Designing a minibinder for a bacterial MobA-like NTP transferase domain-containing protein

Target sequence: MRVVAVVLAAGASRRLGRPKQDVLYEGETLLARATRIAHEVADEVIVVDRAANPNADEGMASSIRAGVERAGNDVRILFLLCDQPRITADHLRALIAIDAPIAATGYAGIAGVPAIFAPRFIPELLALRGDRGARSIMERHRGEVRVVMFEDAAFDIDEPQNA

Starting binder, 68 residues: MLKKIKFFVLVIDYGDGDTLELIFPSLKSLLKYVKKNPELKYSIYEEEVYYDEKTNYPSKGIKRKKIL

Folding the sequences together gives this model.
């Protein structure tokens, strides 16, 4: 089944006054890194930045909707954030390889993004509103979620304890 | 070419048919998790998944083998 990656990149940097996607990690911008890794594993990559979603300030749900609308139907949708620079292509391949309706990343006591959704969840993803993200769907469908543990997903370059 | 991915699966039994599966890339990381949570009732499995490197899609079938 075709996999479409949605890179959620419409957030604004709140700390440095510069776009978070321009921050470097190991010689790459965060956006370039996330996009390259997504291209290693997915059939198509959709970057949802502020140009692709001018309504990004409404909350995370609007960016998810923008990406899902472009992904189309009958696809598995893999969500990535650009602010998780330690995510690897091997971890994303593990999520894709799991035979489950939802495969999610386990870190810091939660199950979250990166996560891949079967096409049957597209209507629920399109129904998200406000600051609700993909985790709310995972919580509603807890029995259909398999969690792949990857603690390095918790690394956030802008977290005070990582600065 | 088909490539084999091996996972280690912790199946946690909360009773009354309530279970949770956590997937680990290595047995070492799984055992570290269990050591931190000594009261868990669990089983450990090894799963093998085959996928085509060109498409990054799994082939049919997951092979699961209980190891603890």
């Amino acid at each position: 089944m075709r996999v479409v990656a949605v890179v959620l990149a419409a957030g604004a940097s709140r700390r440095l006054g510069r776009p978070k996607q321009d921050v470097l990690y190991e010689g790459e911008t965060l956006l370039a890194r996330a996009t390259r890794i997504a291209h290693e594993v997915a059939d198509e990559v959709i970057v949802v930045d502020r140009a692709a979603n001018p309504n990004a300030d409404e909350g995370m749900a609007s960016s998810i909707r923008a990406g899902v609308e472009r992904a189309g139907n009958d696809v598995r949708i893999l969500f990535l954030l650009c602010d998780q620079p330690r995510i690897t292509a091997d971890h994303l391949r593990a999520l894709i390889a799991i035979d489950a309706p939802i495969a999610a990343t386990g870190y810091a006591g939660i199950a979250g993004v990166p996560a891949i959704f079967a096409p049957r969840f597209i209507p629920e993803l399109l129904a998200l509103r406000g600051d609700r993200g993909a985790r709310s769907i995972m919580e509603r469908h807890r029995g259909e979620v398999r969690v792949v543990m990857f603690e390095d997903a918790a690394f956030d370059i802008d977290e005070p304890q990582n600065a | 070419m088909l490539k084999k991915i091996k996972f280690f699966v912790l199946v946690i039994d909360y009773g009354d048919g309530d279970t949770l599966e956590l997937i680990f890339p290595s047995l070492k990381s799984l055992l570290k998790y269990v050591k931190k949570n000594p009261e868990l009732k669990y089983s450990i499995y090894e799963e093998e998944v085959y996928y085509d490197e060109k498409t990054n899609y799994p082939s049919k079938g997951i092979k699961r083998k209980k190891i603890l």

Every structure and binding outcome here comes from computation rather than experiment.

1. Do the binder edits V9->M, E21->W, V49->I and Y51->F weaken or strengthen association with the target? They are predicted to weaken it, and the candidate has no reliable bound structure. In the starting design, our parent, V9 grazes the target's R146, E21 forms a salt bridge with it, and V49 and Y51 rest on the target's helical A97 and R93, respectively. Tryptophan cannot supply glutamate's negative charge, which may contribute. The parent stays.

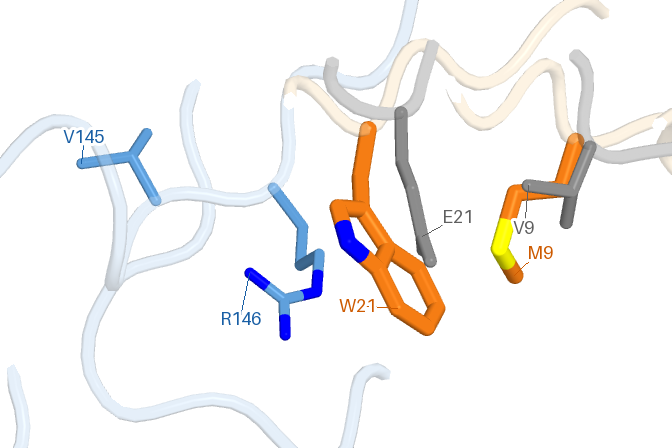
E21->W and V9->M beside the target's V145 and R146, with old side chains gray, new ones orange and target residues blue. In every panel, a dashed line is a polar contact in that particular model; only those that persist from model to model count as bonds in the text.

2. With L22->Q, I23->Q and N56->E, does the binder become less sticky? Yes, it is modelled as less sticky, with no clear placement. The parent's second strand lays L22 against the target's V147 and M149, and I23 against I98, R146, V147 and V148, while loop residue N56 hydrogen-bonds to the target's V41 backbone. Polar glutamines probably suit this largely hydrophobic patch poorly. The edits are dropped.

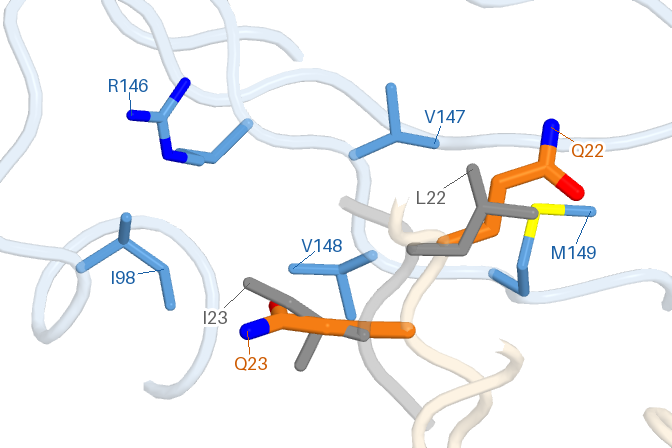
I23->Q and L22->Q with the target's I98 and R146 through M149.

3. Do I23->V, E47->T and V49->M affect binding? They seem to: predicted binding weakens, and the pose becomes uncertain. Valine offers less packing surface than I23, threonine cannot reproduce the salt bridge from E47 to the target's R146, and methionine puts a longer chain where V49 meets the target's A97. Any of these could matter, and none is kept.

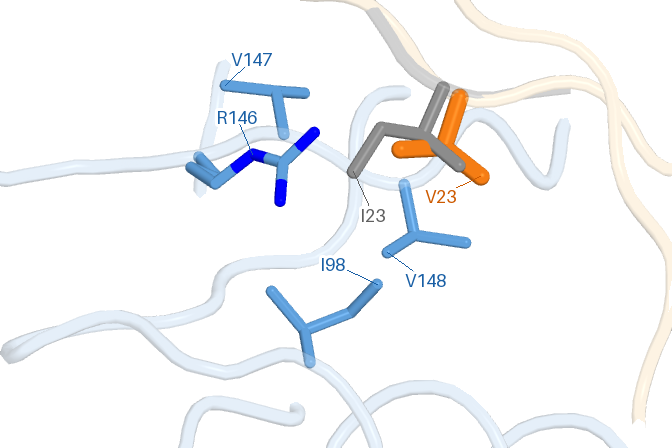
I23->V, overlaid on the parent's pose, with the target's I98, R146, V147 and V148.

4. Could Y57->R and P58->R give the binder a tighter hold? Yes, a tighter hold is predicted. In this loop, P58 rests on the target's A97. R58 keeps that contact, hydrogen-bonds to the backbone of A97 and I98, and packs against D99 in a salt bridge. R57 only brushes the target's M1, giving up the tyrosine's packing and hydrogen bond, while I23 and V49 lose packing on the target's V147 and A97, respectively. The new charge pair plausibly outweighs these losses. Both edits enter the parent.

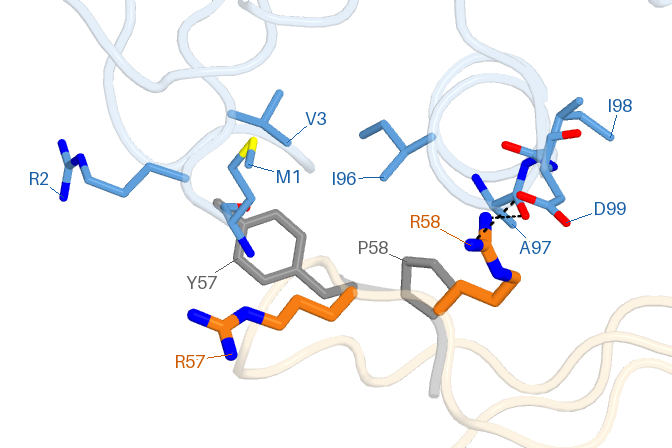
P58->R and Y57->R near the target's M1 through V3 and I96 through D99.

5. Are P25->S, S59->L and I62->T together affinity-enhancing, affinity-reducing or affinity-neutral? Roughly neutral, by prediction. All lie in loops. P25 gives up a glancing contact with the target's M149, and position 59 stays out of steady contact. T62 loses the isoleucine's packing on the target's D99, and R58 loses its hydrogen bond to the target's I98. These contacts appear dispensable here. The parent is unchanged.

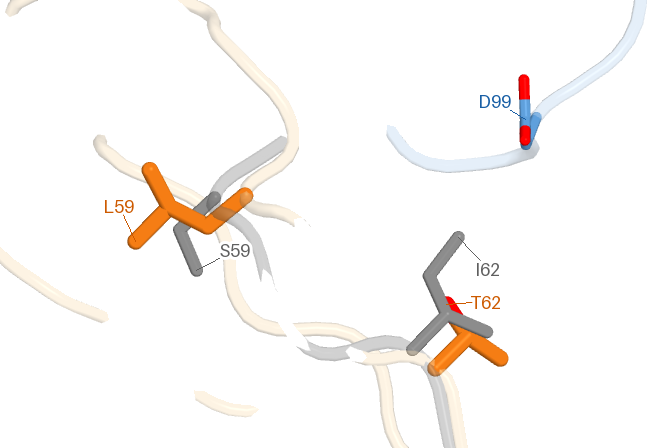
I62->T and S59->L with the target's D99.

6. Do K41->I, Y51->V, E53->A and I62->T weaken or strengthen the association? They strengthen it in the model. Y51 packs on the target's R93 and I96, whereas V51 only skims A97. A53 loses a faint contact with the target's R93, T62 barely reaches its D99, and binder position 41 makes no steady contact. Meanwhile N56 leaves the target's V41 to pack on R93 and hydrogen-bond to its backbone, and R57 settles on the target's V3. Smaller side chains may let the loop reseat, though no single edit can be credited. This candidate becomes the parent.

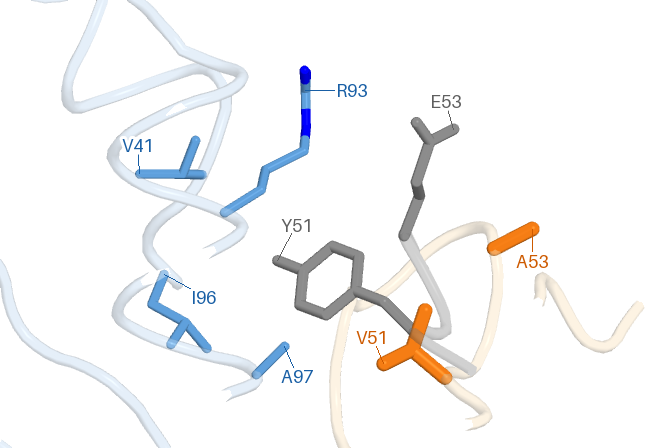
Y51->V and E53->A with the target's V41, R93, I96 and A97.

7. With V9->I, V49->I and N56->K, is the binder less sticky? No, it is predicted to be about equally sticky. I9 still grazes the target's R146 and I49 still covers A97, so slightly larger branched side chains seem to fit. K56 packs on the target's R93 without the asparagine's hydrogen bond. R58 loses its bond to the target's I98 but also escapes the like-charged R76, a possible trade-off. We keep the parent.

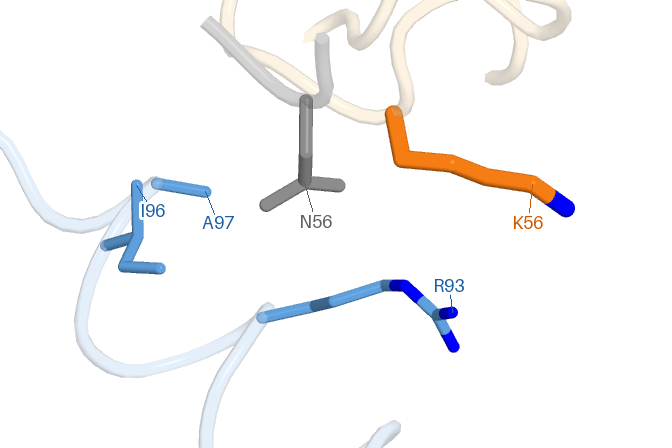
N56->K with the target's R93, I96 and A97.

8. Is binding affected by I5->K, F24->P, Y33->F and E47->F? It seems so: predicted binding weakens sharply, leaving no trustworthy pose. In the parent, F24 and the helical Y33 both pack on the target's M149, E47 pairs with R146, and I5 brushes A97. Proline removes an aromatic ring and could distort the strand that pairs with the target, while F47 removes a complementary charge. All four edits are discarded.

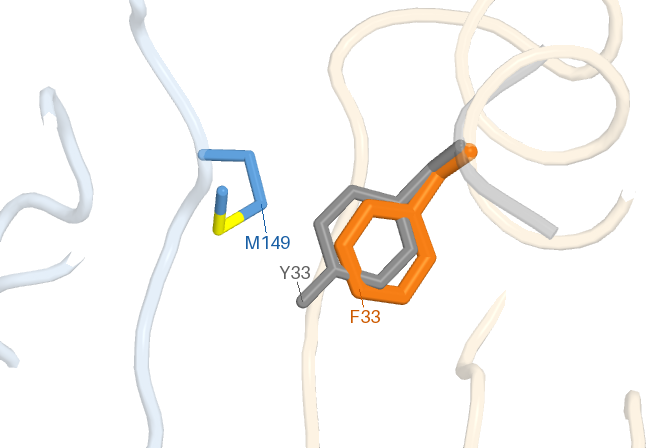
Y33->F, overlaid on the parent's pose, with the target's M149.

9. Could L20->N, I23->H and R57->Y tighten the hold? No, the modelled hold is far looser, and the placement is unclear. L20 only skims the target's V147, but I23 sits among I98, R146 and V148, where a polar ring may fit badly. The parent's R57 now hydrogen-bonds to the target's M1 backbone, packs on V3 and I96, and forms a salt bridge with D43, which tyrosine cannot do. The parent stands.

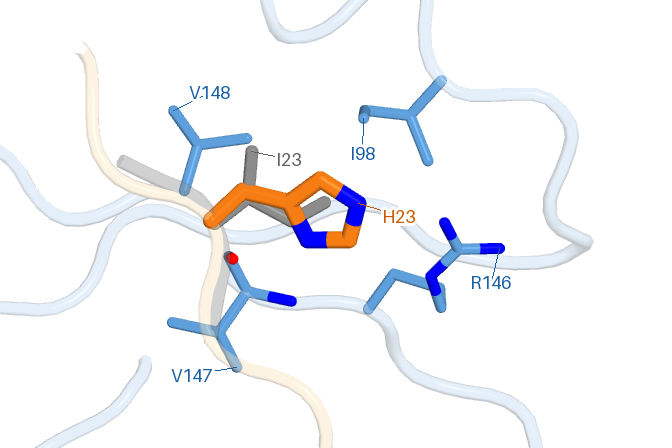
I23->H with the target's I98, R146, V147 and V148.

10. How would you categorise F7->W with I23->R: affinity-enhancing, affinity-reducing or affinity-neutral? Strongly affinity-reducing in the prediction, with no dependable pose. The parent's F7, on the first strand, and I23 both pack on the target's I98. Tryptophan may crowd that spot, and arginine would bring positive charge to a hydrophobic site beside the target's R146. Neither is retained.

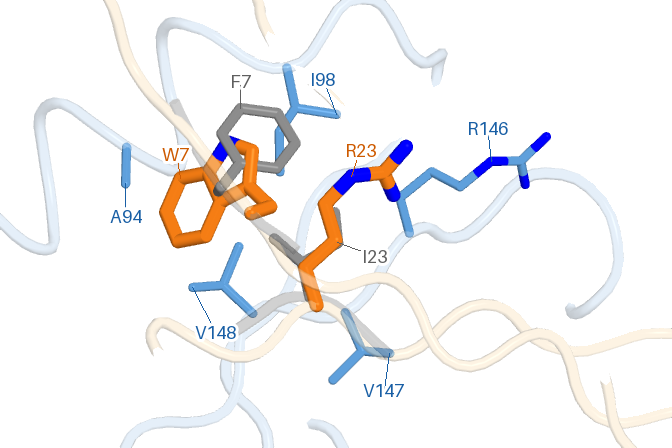
I23->R and F7->W with the target's A94, I98, R146, V147 and V148.

11. Does the candidate with K6->R, N56->G and G61->P associate more weakly or more strongly? More strongly, the model predicts. Positions 6 and 61 make no steady target contact before or after. G56 gives up the asparagine's packing and hydrogen bond at the target's R93 and merely brushes I96. The contacts do not explain the gain, although glycine and proline could alter the loop's preferred shape. All three edits are carried forward.

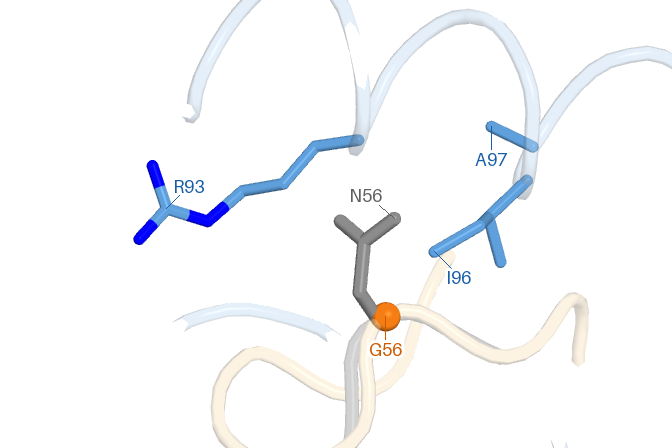
N56->G with the target's R93, I96 and A97.

12. With L22->A and I23->T, does the binder become less sticky? Yes, it is expected to be much less sticky, and no convincing complex emerges. Alanine removes most of the side chain that covers the target's V147 and M149. Threonine is branched like isoleucine but smaller and polar, probably a poor partner for the target's I98 and V148. The parent remains.

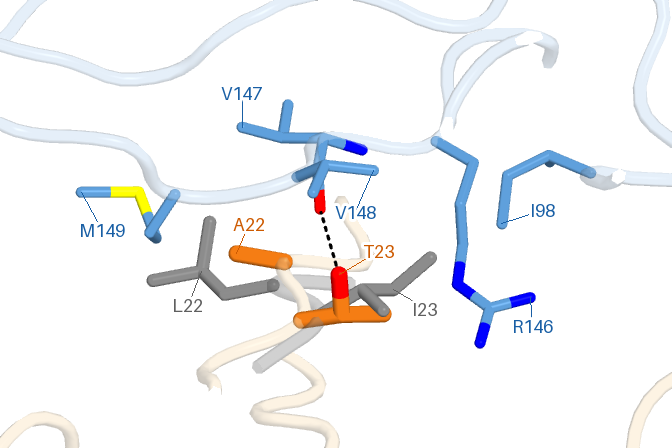
I23->T and L22->A with the target's I98 and R146 through M149.

13. Do I5->M, F7->Y, F24->M and R57->E affect binding? They appear to: computed binding falls steeply, and the pose is unresolved. I5 only grazes the target's A97, but Y7 adds a hydroxyl where F7 meets the target's nonpolar A94 and I98, and M24 removes a ring from its M149. E57 replaces an arginine hydrogen-bonded to the target's M1 backbone, putting negative charge near its D43. The causes cannot be separated, and the edits are dropped.

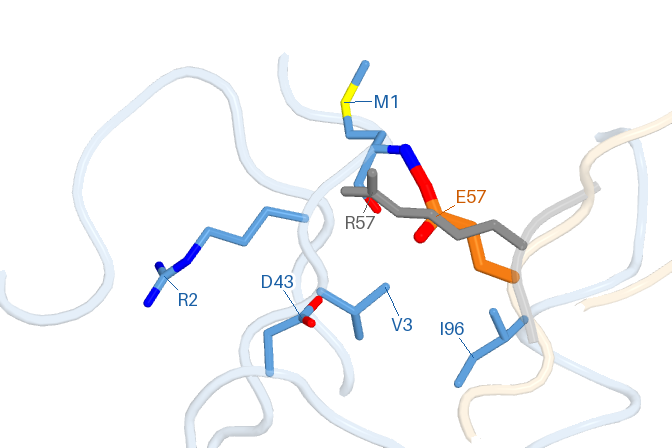
R57->E with the target's M1, R2, V3, D43 and I96.

14. Could F7->Q and I23->Y give a tighter hold? No, a far looser one is predicted, without a credible pose. Glutamine replaces the hydrophobic ring lying on the target's A94 and I98, while tyrosine may be too bulky for the space I23 fills between the target's I98 and V148. The parent is kept.

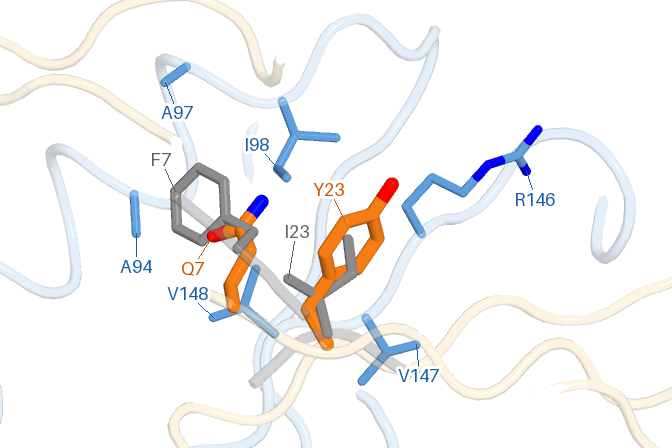
I23->Y and F7->Q with the target's A94, A97, I98, R146, V147 and V148.

15. Are P25->S and G56->N affinity-enhancing, affinity-reducing or affinity-neutral? Affinity-enhancing, as modelled. Position 25 has no steady target contact either way. Where G56 only brushes the target's I96, N56 again packs on R93 and hydrogen-bonds to its backbone. That may help, but candidate 11 improved while losing these same contacts, so the accompanying edits may matter in both cases. This candidate becomes the parent.

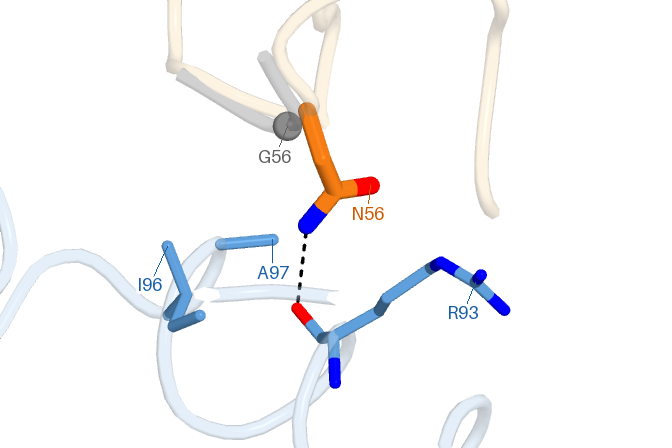
G56->N with the target's R93, I96 and A97.

16. Do Y14->F, E21->Q, F24->Y and R58->Q weaken or strengthen the association? They weaken it greatly in the prediction. F14 loses a faint contact with the target's R142, while Y24 still packs on M149. Q21 keeps its packing on the target's R146 and its backbone pairing with V147, but trades the salt bridge for a hydrogen bond. Q58 barely reaches the target's A97 and D99, losing the arginine's packing, hydrogen bonds and salt bridge. Lost charge pairing is a likely cause. The parent stays.

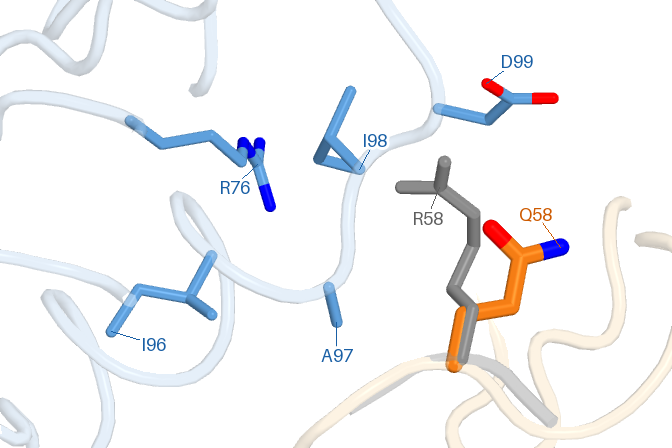
R58->Q with the target's R76 and I96 through D99.

The best design is candidate 15, with a confidently modelled interface and far better predicted binding than the start. It carries K6->R, P25->S, K41->I, Y51->V, E53->A, Y57->R, P58->R, G61->P and I62->T.

Final sequence: MLKKIRFFVLVIDYGDGDTLELIFSSLKSLLKYVKKNPELIYSIYEEEVYVDAKTNRRSKPTKRKKIL

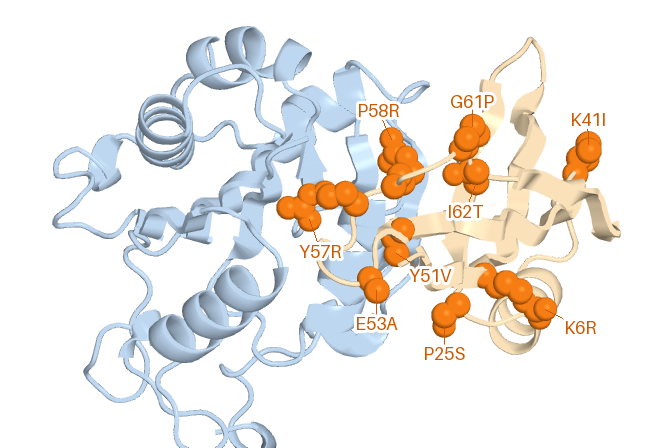
The final complex, with the target pale blue, the binder pale orange and side chains that differ from the start as orange spheres.

What does this target want? The predictions favor a binder strand that pairs, through the backbone of E21 and I23, with the target's V147 and M149, supported by hydrophobic side chains. I23 fits between the target's I98 and V148, F7 covers A94 and I98, and L22, F24 and Y33 gather around M149. Valine or isoleucine at binder position 49 suits the target's A97.

Around that core, the predictions favor complementary charges: binder E21 and E47 for the target's R146, D18 for R142, R57 for D43, and R58 for D99. The binder's loop also hydrogen-bonds to target backbone at M1, R93, A97 and I98. Position 56 tolerates several side chains, and position 51 need not be aromatic.

The predictions argue against removing those charge pairs, putting proline in the pairing strand, or making the hydrophobic core polar. Every candidate that replaces F7 or I23 fares worse, though always alongside other edits, so these are warnings drawn from combinations rather than isolated effects.